# Minibinder variants against DNA-directed RNA polymerase subunit epsilon

The target was DNA-directed RNA polymerase subunit epsilon from Lactobacillales.

Target sequence: MIYKVYYQETKERNPQRETTQSLYLEAETEVAARTLVEDNTDHNIEFIEPLEGNFLDYEQKNPEYHLTEFNK

Starting binder sequence: SMSALELFEEIVRLAREDDAEGVEDAARRIGKALPPPSPEAPRLIEKAAKVVREDMPSPELSLRALRALAKIKREYVEENGEEILAAAEAEAQ

Backbone model:
Amino acid sequence: MIYKVYYQETKERNPQRETTQSLYLEAETEVAARTLVEDNTDHNIEFIEPLEGNFLDYEQKNPEYHLTEFNK
Amino acid sequence: SMSALELFEEIVRLAREDDAEGVEDAARRIGKALPPPSPEAPRLIEKAAKVVREDMPSPELSLRALRALAKIKREYVEENGEEILAAAEAEAQ
Repeated sequence: MIYKVYYQETKERNPQRETTQSLYLEAETEVAARTLVEDNTDHNIEFIEPLEGNFLDYEQKNPEYHLTEFNK
Repeated sequence: SMSALELFEEIVRLAREDDAEGVEDAARRIGKALPPPSPEAPRLIEKAAKVVREDMPSPELSLRALRALAKIKREYVEENGEEILAAAEAEAQ
């Protein structure tokens, strides 16, 4: 299943904590998606939503859409 | 009866005033201000999310507003699915 992960980059005294970014990844479950991000990045995960059906198709039509891969 | 553009401008103001509830309420009204199905509705909600990320002072209220905006966008696209996808695809060509 594809997940959209909303996150902030972790930095000491980080003004960017107020700026949320997102990535897309494929995982078996939401827990697996969280684990992949936590194991491979320093991101602070804000929330995760599953993408399926018409909403997945809509997100994939965005030119900036790409699947993040961590080689696992 | 505010137009979708007026609602977006209201969201900009409300975000700068740290009003997460107001942002959510105005964003829900955008979809109703446009004739469904309209690809403009999710695009305006996406722009609103950018304003919230960049301009809303409180990180906690910003996150609350962003979560609400993500839900509103998803609901609109799911409810109006095939017509929204067709319109988005036509604009990309």

All structures and binding outcomes were predicted from modeled complexes rather than measured.

## Helices 3 and 4 of the binder

Arg74Met + Ala88Met was compared with the starting design, and the verdict was a predicted gain in binding. Met74 gave up arginine's salt bridge to target Glu49 but stayed against target Phe55. Where Ala88 had only grazed target Lys61, Met88 packed against both Lys61 and Tyr58. This added nonpolar contact may have outweighed the lost ion pair, although neither swap was tested alone. The mutant became the running best.

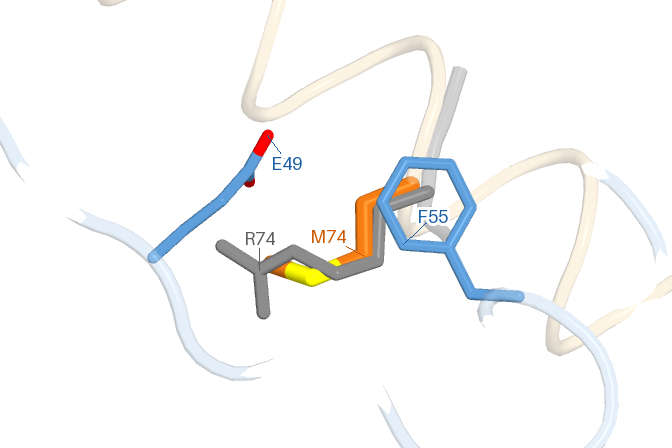
Arg74Met beside target Glu49 and Phe55, with the old side chain in gray, the new one in orange and target residues in blue. Here and below, any dashes link polar atoms that lie close in one sampled model; only those that persist from model to model count as bonds in the text.

The model suggested that Pro42Glu + Arg53His + Gly81His left affinity far lower than before. In the running best, Pro42 lay against target Tyr58, while Arg53 formed a salt bridge with target Glu46 and hydrogen bonds to target Gln21 and the Tyr7 backbone. The shorter, mostly neutral histidine probably could not sustain that network, but the mutant gave no reliable complex to inspect.

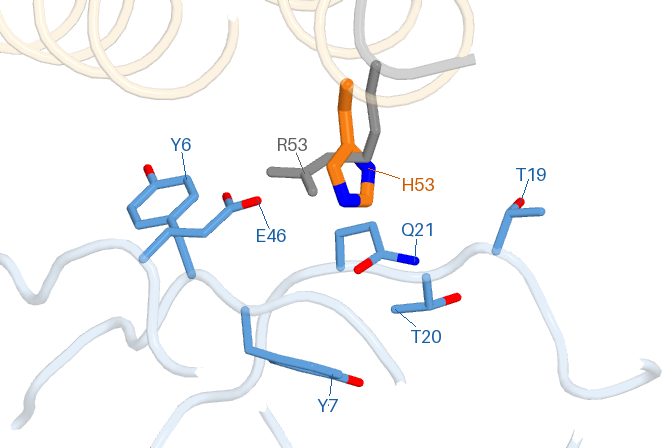
Arg53His laid onto the earlier design's pose, near target Tyr7, Gln21 and Glu46.

When the binder was changed by Arg43Lys + Glu54Asp, the outcome was a steep decline in predicted binding. Both swaps preserved charge, and the original residues had only brushed target Tyr58 and Thr19, respectively. The mutant could not be placed with confidence, a result those marginal contacts did not explain.

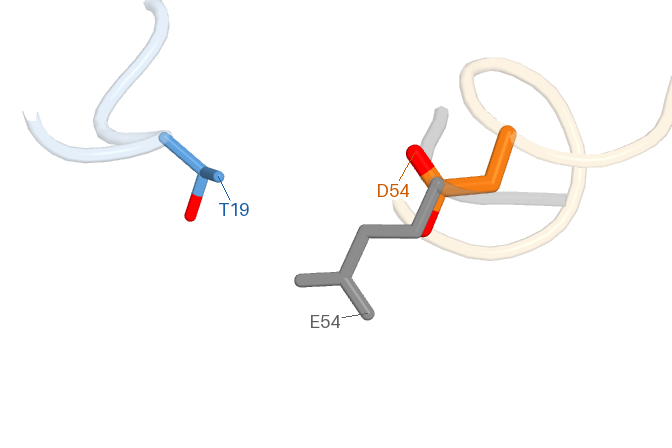
Glu54Asp laid onto the earlier design's pose, near target Thr19.

Given Leu66Ala + Glu78Arg, modeled binding dropped sharply. Leu66 had lightly touched target Glu46 and Phe47, and Glu78 had rested against target Phe55. With no dependable pose, the effect of shrinking one side chain could not be separated from that of reversing the other's charge.

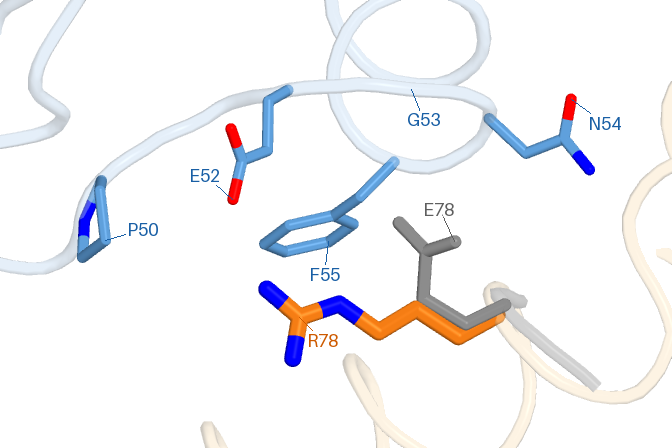
Glu78Arg near target Glu52, Asn54 and Phe55.

Against the running best, Arg53Tyr was predicted to lose heavily on binding. No credible complex emerged from this single swap. A rigid, neutral ring could not reproduce arginine's salt bridge to target Glu46, and it probably also disturbed the hydrogen bonds to target Tyr7 and Gln21.

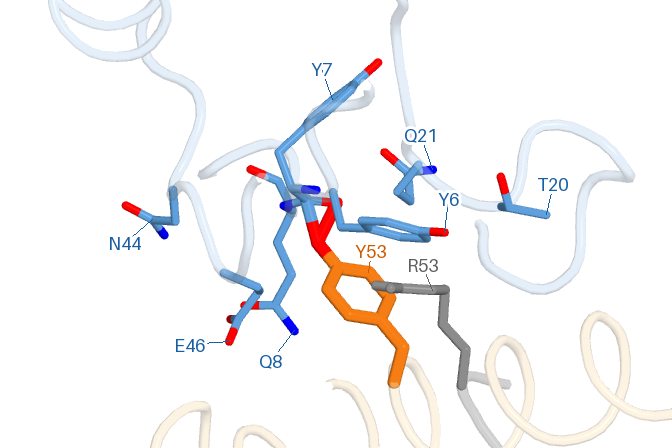
Arg53Tyr among target Tyr7, Thr20, Gln21 and Glu46.

Mutant Leu66Trp + Met74Leu showed a large loss in computed affinity. Tryptophan may have crowded the space beside target Glu46 and Phe47, or branched leucine may have fitted target Phe55 less well than methionine had. The pose was too uncertain to confirm either reading.

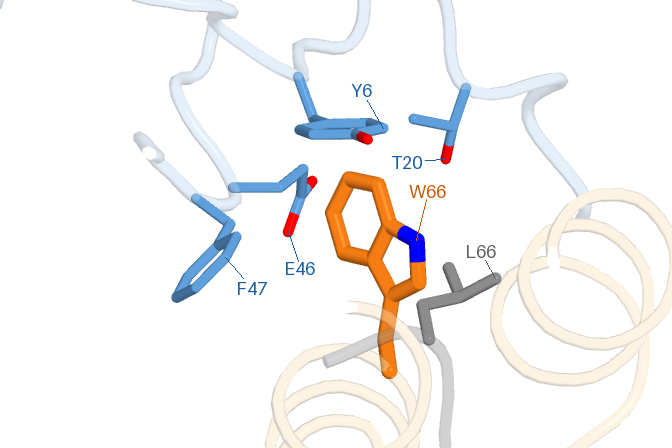
Leu66Trp near target Tyr6, Thr20, Glu46 and Phe47.

For Glu78Tyr, the verdict was a large predicted loss in binding. Glutamate had packed against target Phe55, and although aromatic rings often pair well, tyrosine yielded no trustworthy complex. The site may have depended on glutamate's particular shape or charge.

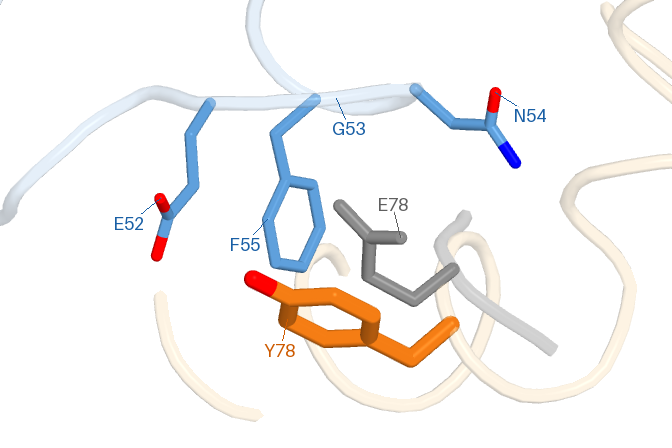
Glu78Tyr beside target Glu52, Gly53, Asn54 and Phe55.

The model put affinity far lower with Arg43Ile + Leu66Met + Glu78Gly. Of the original residues, only Glu78 had made substantial contact, against target Phe55. Glycine removed that side chain and may have loosened helix 4, but the unresolved pose and accompanying swaps left the cause open.

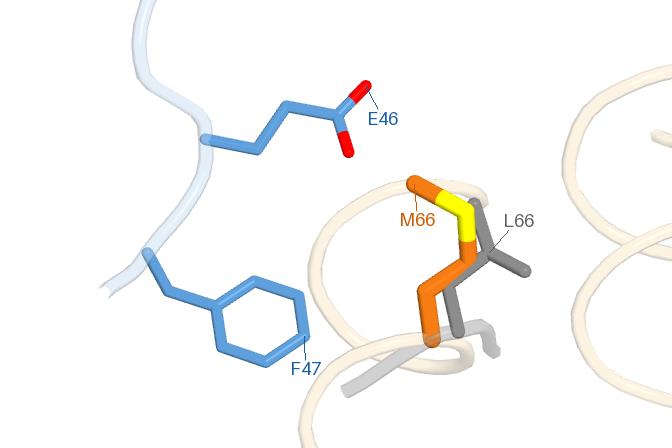
Leu66Met laid onto the earlier design's pose, near target Glu46 and Phe47.

## The target's Arg17 loop and Phe55 helix

Changing the binder by Pro42Val + Pro59Glu + Met74Arg brought essentially no change in predicted binding. Val42 kept proline's contact with target Tyr58. Position 59 exchanged packing against target Gln8 for a glancing approach to target Arg17 and Glu18. Arg74 restored the salt bridge to target Glu49, while binder Arg53 lost its bridge to target Glu46. These effects may have canceled out, and the running best was retained.

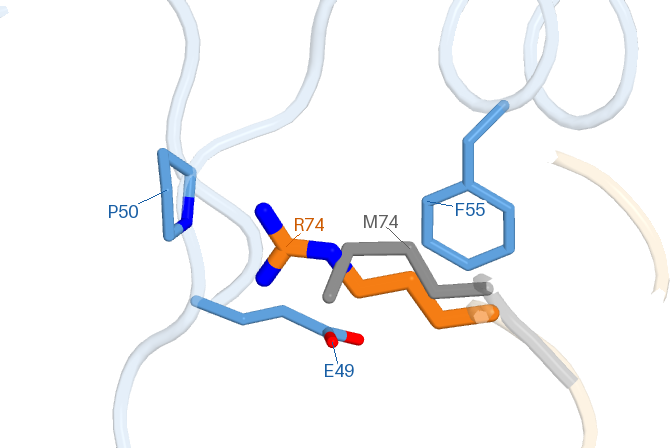
Met74Arg beside target Glu49, Pro50 and Phe55.

With Glu54Arg, computed binding rose. Glutamate had skimmed target Thr19, and arginine made similarly faint contact with target Arg17 and Glu18, so direct contacts did not explain the gain. A positive charge near target Glu18 may have been more favorable than a negative one. The swap was carried forward.

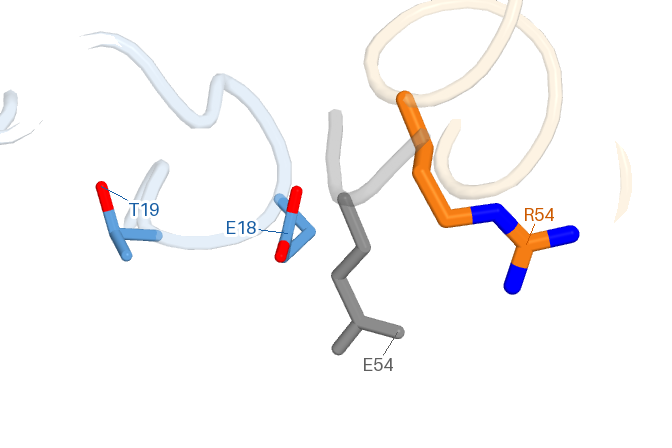
Glu54Arg near target Glu18 and Thr19.

Against the new running best, Leu85Phe was predicted to lose by a wide margin. Phenylalanine met the same target residues as leucine: Asn54, Asp57, Tyr58 and Lys61. Farther along the helix, binder Leu63 lost contact with target Phe47, perhaps because the larger ring shifted the binder in this background. The local contacts themselves offered no explanation.

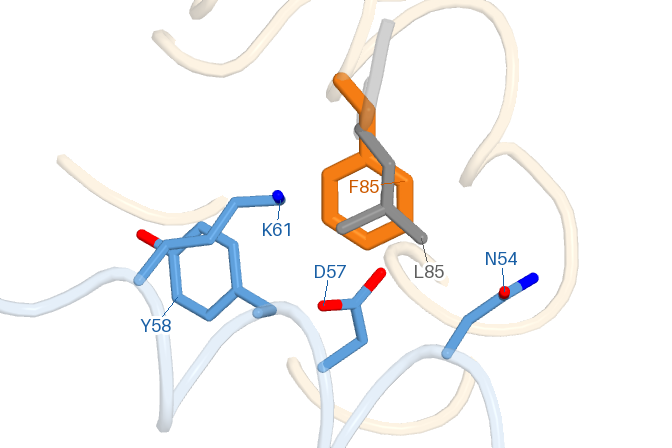
Leu85Phe among target Asn54, Asp57, Tyr58 and Lys61.

Mutant Ser58Asp + Leu66Val + Glu78Arg showed a loss in modeled affinity. Like serine, Asp58 scarcely reached target Arg17, and Val66 maintained packing against target Phe47. The clearest difference was at position 78, where glutamate had both packed against target Phe55 and hydrogen-bonded to its backbone. Arginine did neither, which plausibly contributed to the loss.

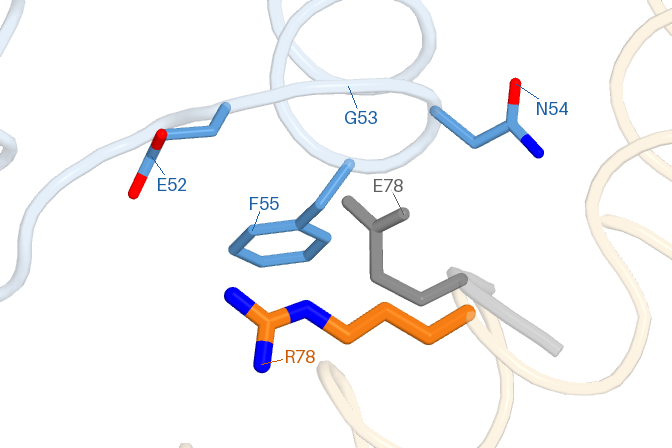
Glu78Arg beside target Glu52, Gly53, Asn54 and Phe55.

The verdict on Pro59Asp was a predicted gain in binding. Proline had hardly touched target Arg17, whereas aspartate formed a salt bridge with it, the likely source of the benefit. Binder Glu46 also paired with target Lys4, and binder Lys50 settled against target Thr20, although binder Leu63 left target Phe47. Asp59 joined the running best.

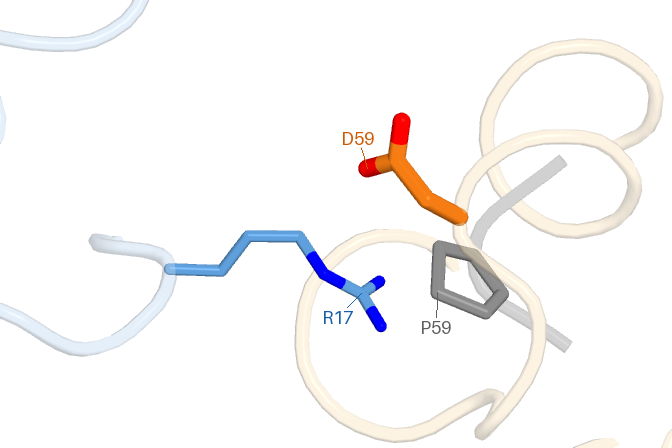
Pro59Asp beside target Arg17.

## The target's strands and their flanks

According to the model, Ala70Gln left affinity lower than before. Alanine had packed against target Phe47; glutamine kept that contact and added a hydrogen bond to target Tyr6. However, binder Glu46 lost its salt bridge to target Lys4, and binder Lys50 lost contact with target Thr20. Accommodating the larger polar side chain may have displaced helix 3.

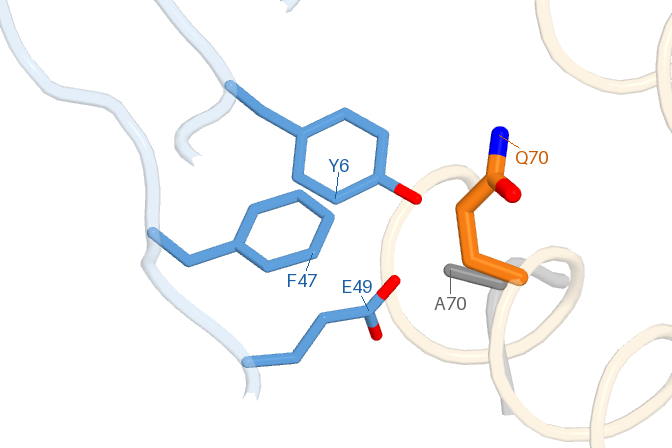
Ala70Gln near target Tyr6, Phe47 and Glu49.

Introducing Lys47Asp + Leu66Phe led to a decline in predicted binding. Binder position 47 had no consistent target contact in either form. Leu66 had packed against target Glu46 and Phe47, whereas Phe66 spread across target Tyr6, Thr20 and Phe47, and binder Lys50 lost its contact with Thr20. Either the ring's bulk or the charge reversal could have been responsible.

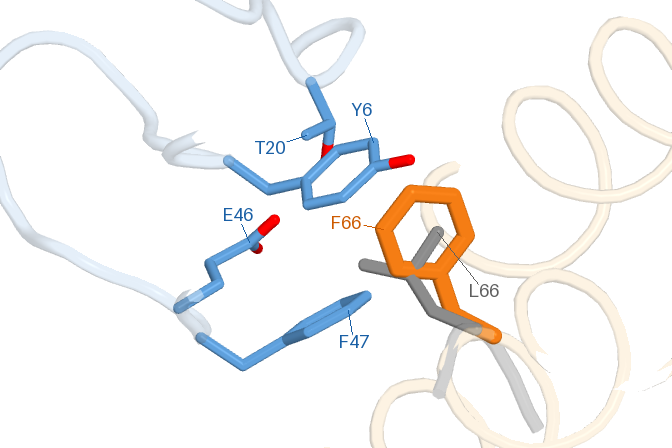
Leu66Phe among target Tyr6, Thr20, Glu46 and Phe47.

Given Ala70Asn + Leu85His, expected binding dropped. Asn70 stayed against target Phe47 and added hydrogen bonds to target Tyr6 and Glu49. His85 hydrogen-bonded to target Asp57 and Lys61 but gave up leucine's broad packing along that helix. Polar groups must shed water to enter an interface, and the new bonds may not have repaid that cost and the lost packing.

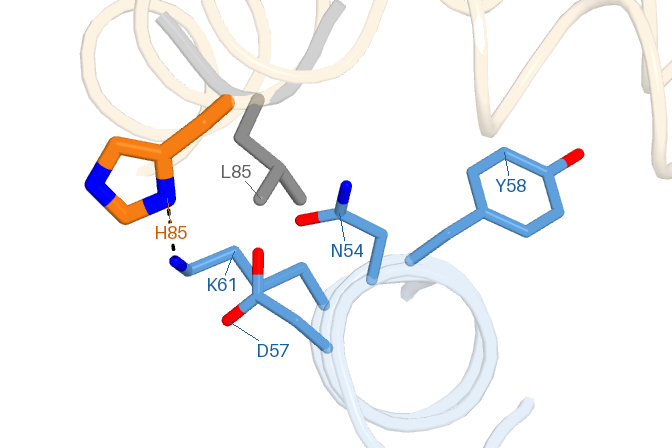
Leu85His among target Asn54, Asp57, Tyr58 and Lys61.

Against the running best, Arg53Thr + Asp59Glu + Glu78Ala was predicted to bind far more weakly. Thr53 made hydrogen bonds to target Gln8 and Thr20 but lacked arginine's salt bridge to target Glu46. Glu59, despite keeping the negative charge, lost the bridge to target Arg17. Ala78 still packed against target Phe55 but no longer bonded to its backbone. Each swap thus removed a polar link, and none could be singled out.

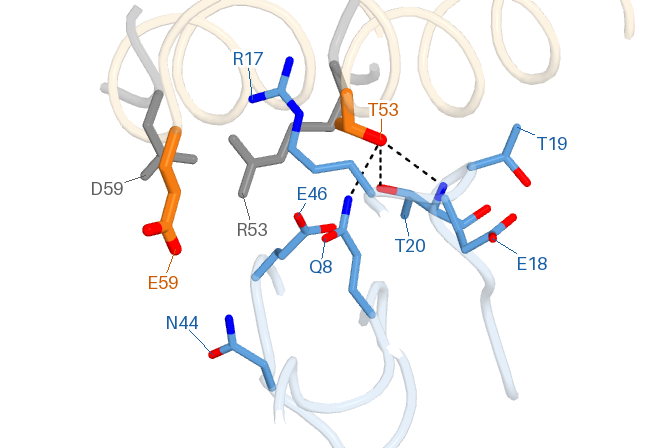
Arg53Thr + Asp59Glu near target Gln8, Arg17, Thr20 and Glu46.

Mutant Ala49Ile + Met74Arg + Leu85Phe showed a gain in computed affinity. Ile49 reached target Tyr6, where alanine had made no lasting contact. Arg74 recovered the salt bridge to target Glu49 while staying against Phe55, and Phe85 covered the same target residues as leucine. Because Leu85Phe alone had fared poorly, the accompanying swaps or the intervening Asp59 may have accommodated or offset it. All three swaps were carried forward.

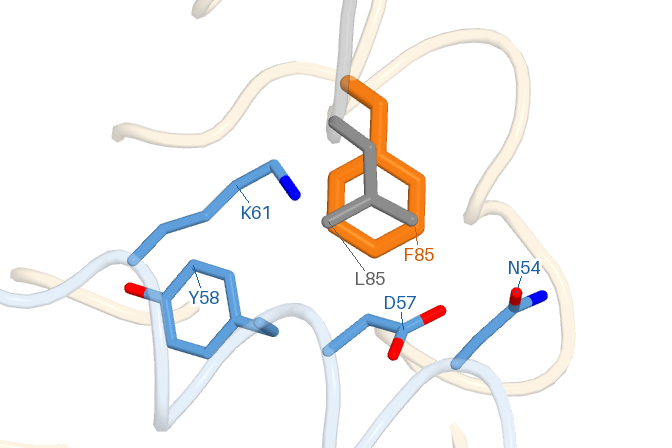
Leu85Phe beside target Asn54, Asp57, Tyr58 and Lys61.

For Arg53Pro, the verdict was a large loss in predicted binding. Proline retained a backbone hydrogen bond to target Arg17 but lost arginine's packing against target Arg17 and Glu46, along with the salt bridge to the latter. It may also have distorted helix 3. The running best was unchanged.

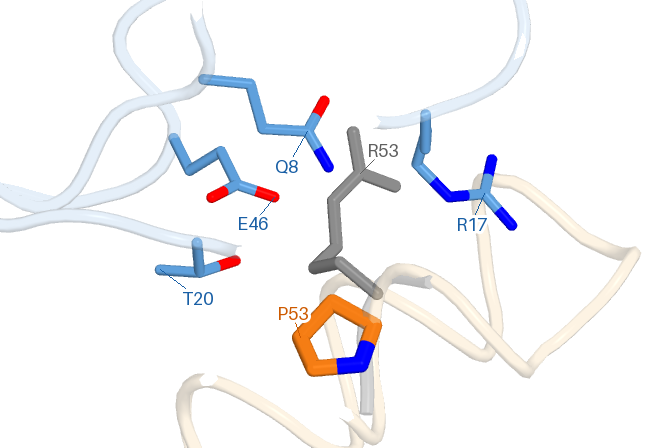
Arg53Pro near target Gln8, Arg17, Thr20 and Glu46.

## The whole interface

The best design overall differed from the start by Ala49Ile + Glu54Arg + Pro59Asp + Leu85Phe + Ala88Met, with position 74 back at arginine. It was predicted to bind far better than the starting design, and its interface was modeled with confidence.

Final binder sequence: SMSALELFEEIVRLAREDDAEGVEDAARRIGKALPPPSPEAPRLIEKAIKVVRRDMPSDELSLRALRALAKIKREYVEENGEEIFAAMEAEAQ

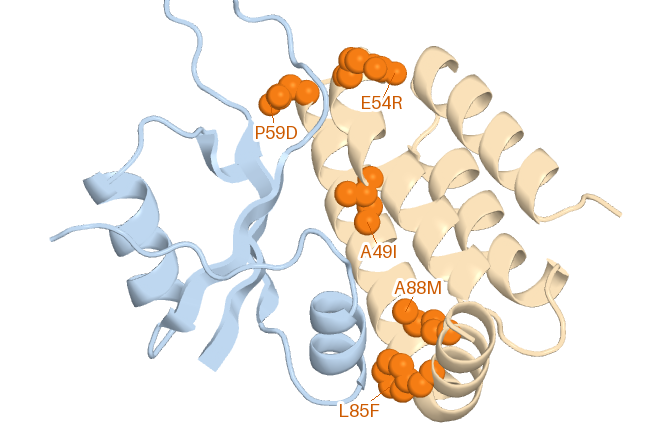
The final complex, with the target in pale blue, the binder in pale orange and side chains that differ from the start as orange spheres.

The predictions favored specific charged side chains around the target's Arg17 loop. Binder Arg53 paired with target Glu46, and every mutant that replaced it fared far worse. Asp59, paired with target Arg17, and Arg54, beside target Glu18 and Thr19, each helped as single swaps. Further salt bridges joined binder Glu46, Lys73 and Arg74 to target Lys4, Glu59 and Glu49, respectively.

Over the target's aromatic residues, the predictions favored mostly nonpolar packing: Ile49 against target Tyr6, a small Ala70 against target Phe47, Val77 against target Phe55, and Pro42, Ile84 and Met88 against target Tyr58. Ile49 and Met88 were supported only in combination with other swaps. Binder position 85 suited leucine or, depending on the background, phenylalanine.

The predictions argued against larger polar residues at binder position 70, even when they added hydrogen bonds. They also favored keeping binder Leu66 and Glu78, since every mutant altering either fared worse, although only Glu78Tyr was tested alone. New contacts were generally not favored when they came at the expense of the salt bridges to target Lys4, Arg17 or Glu46.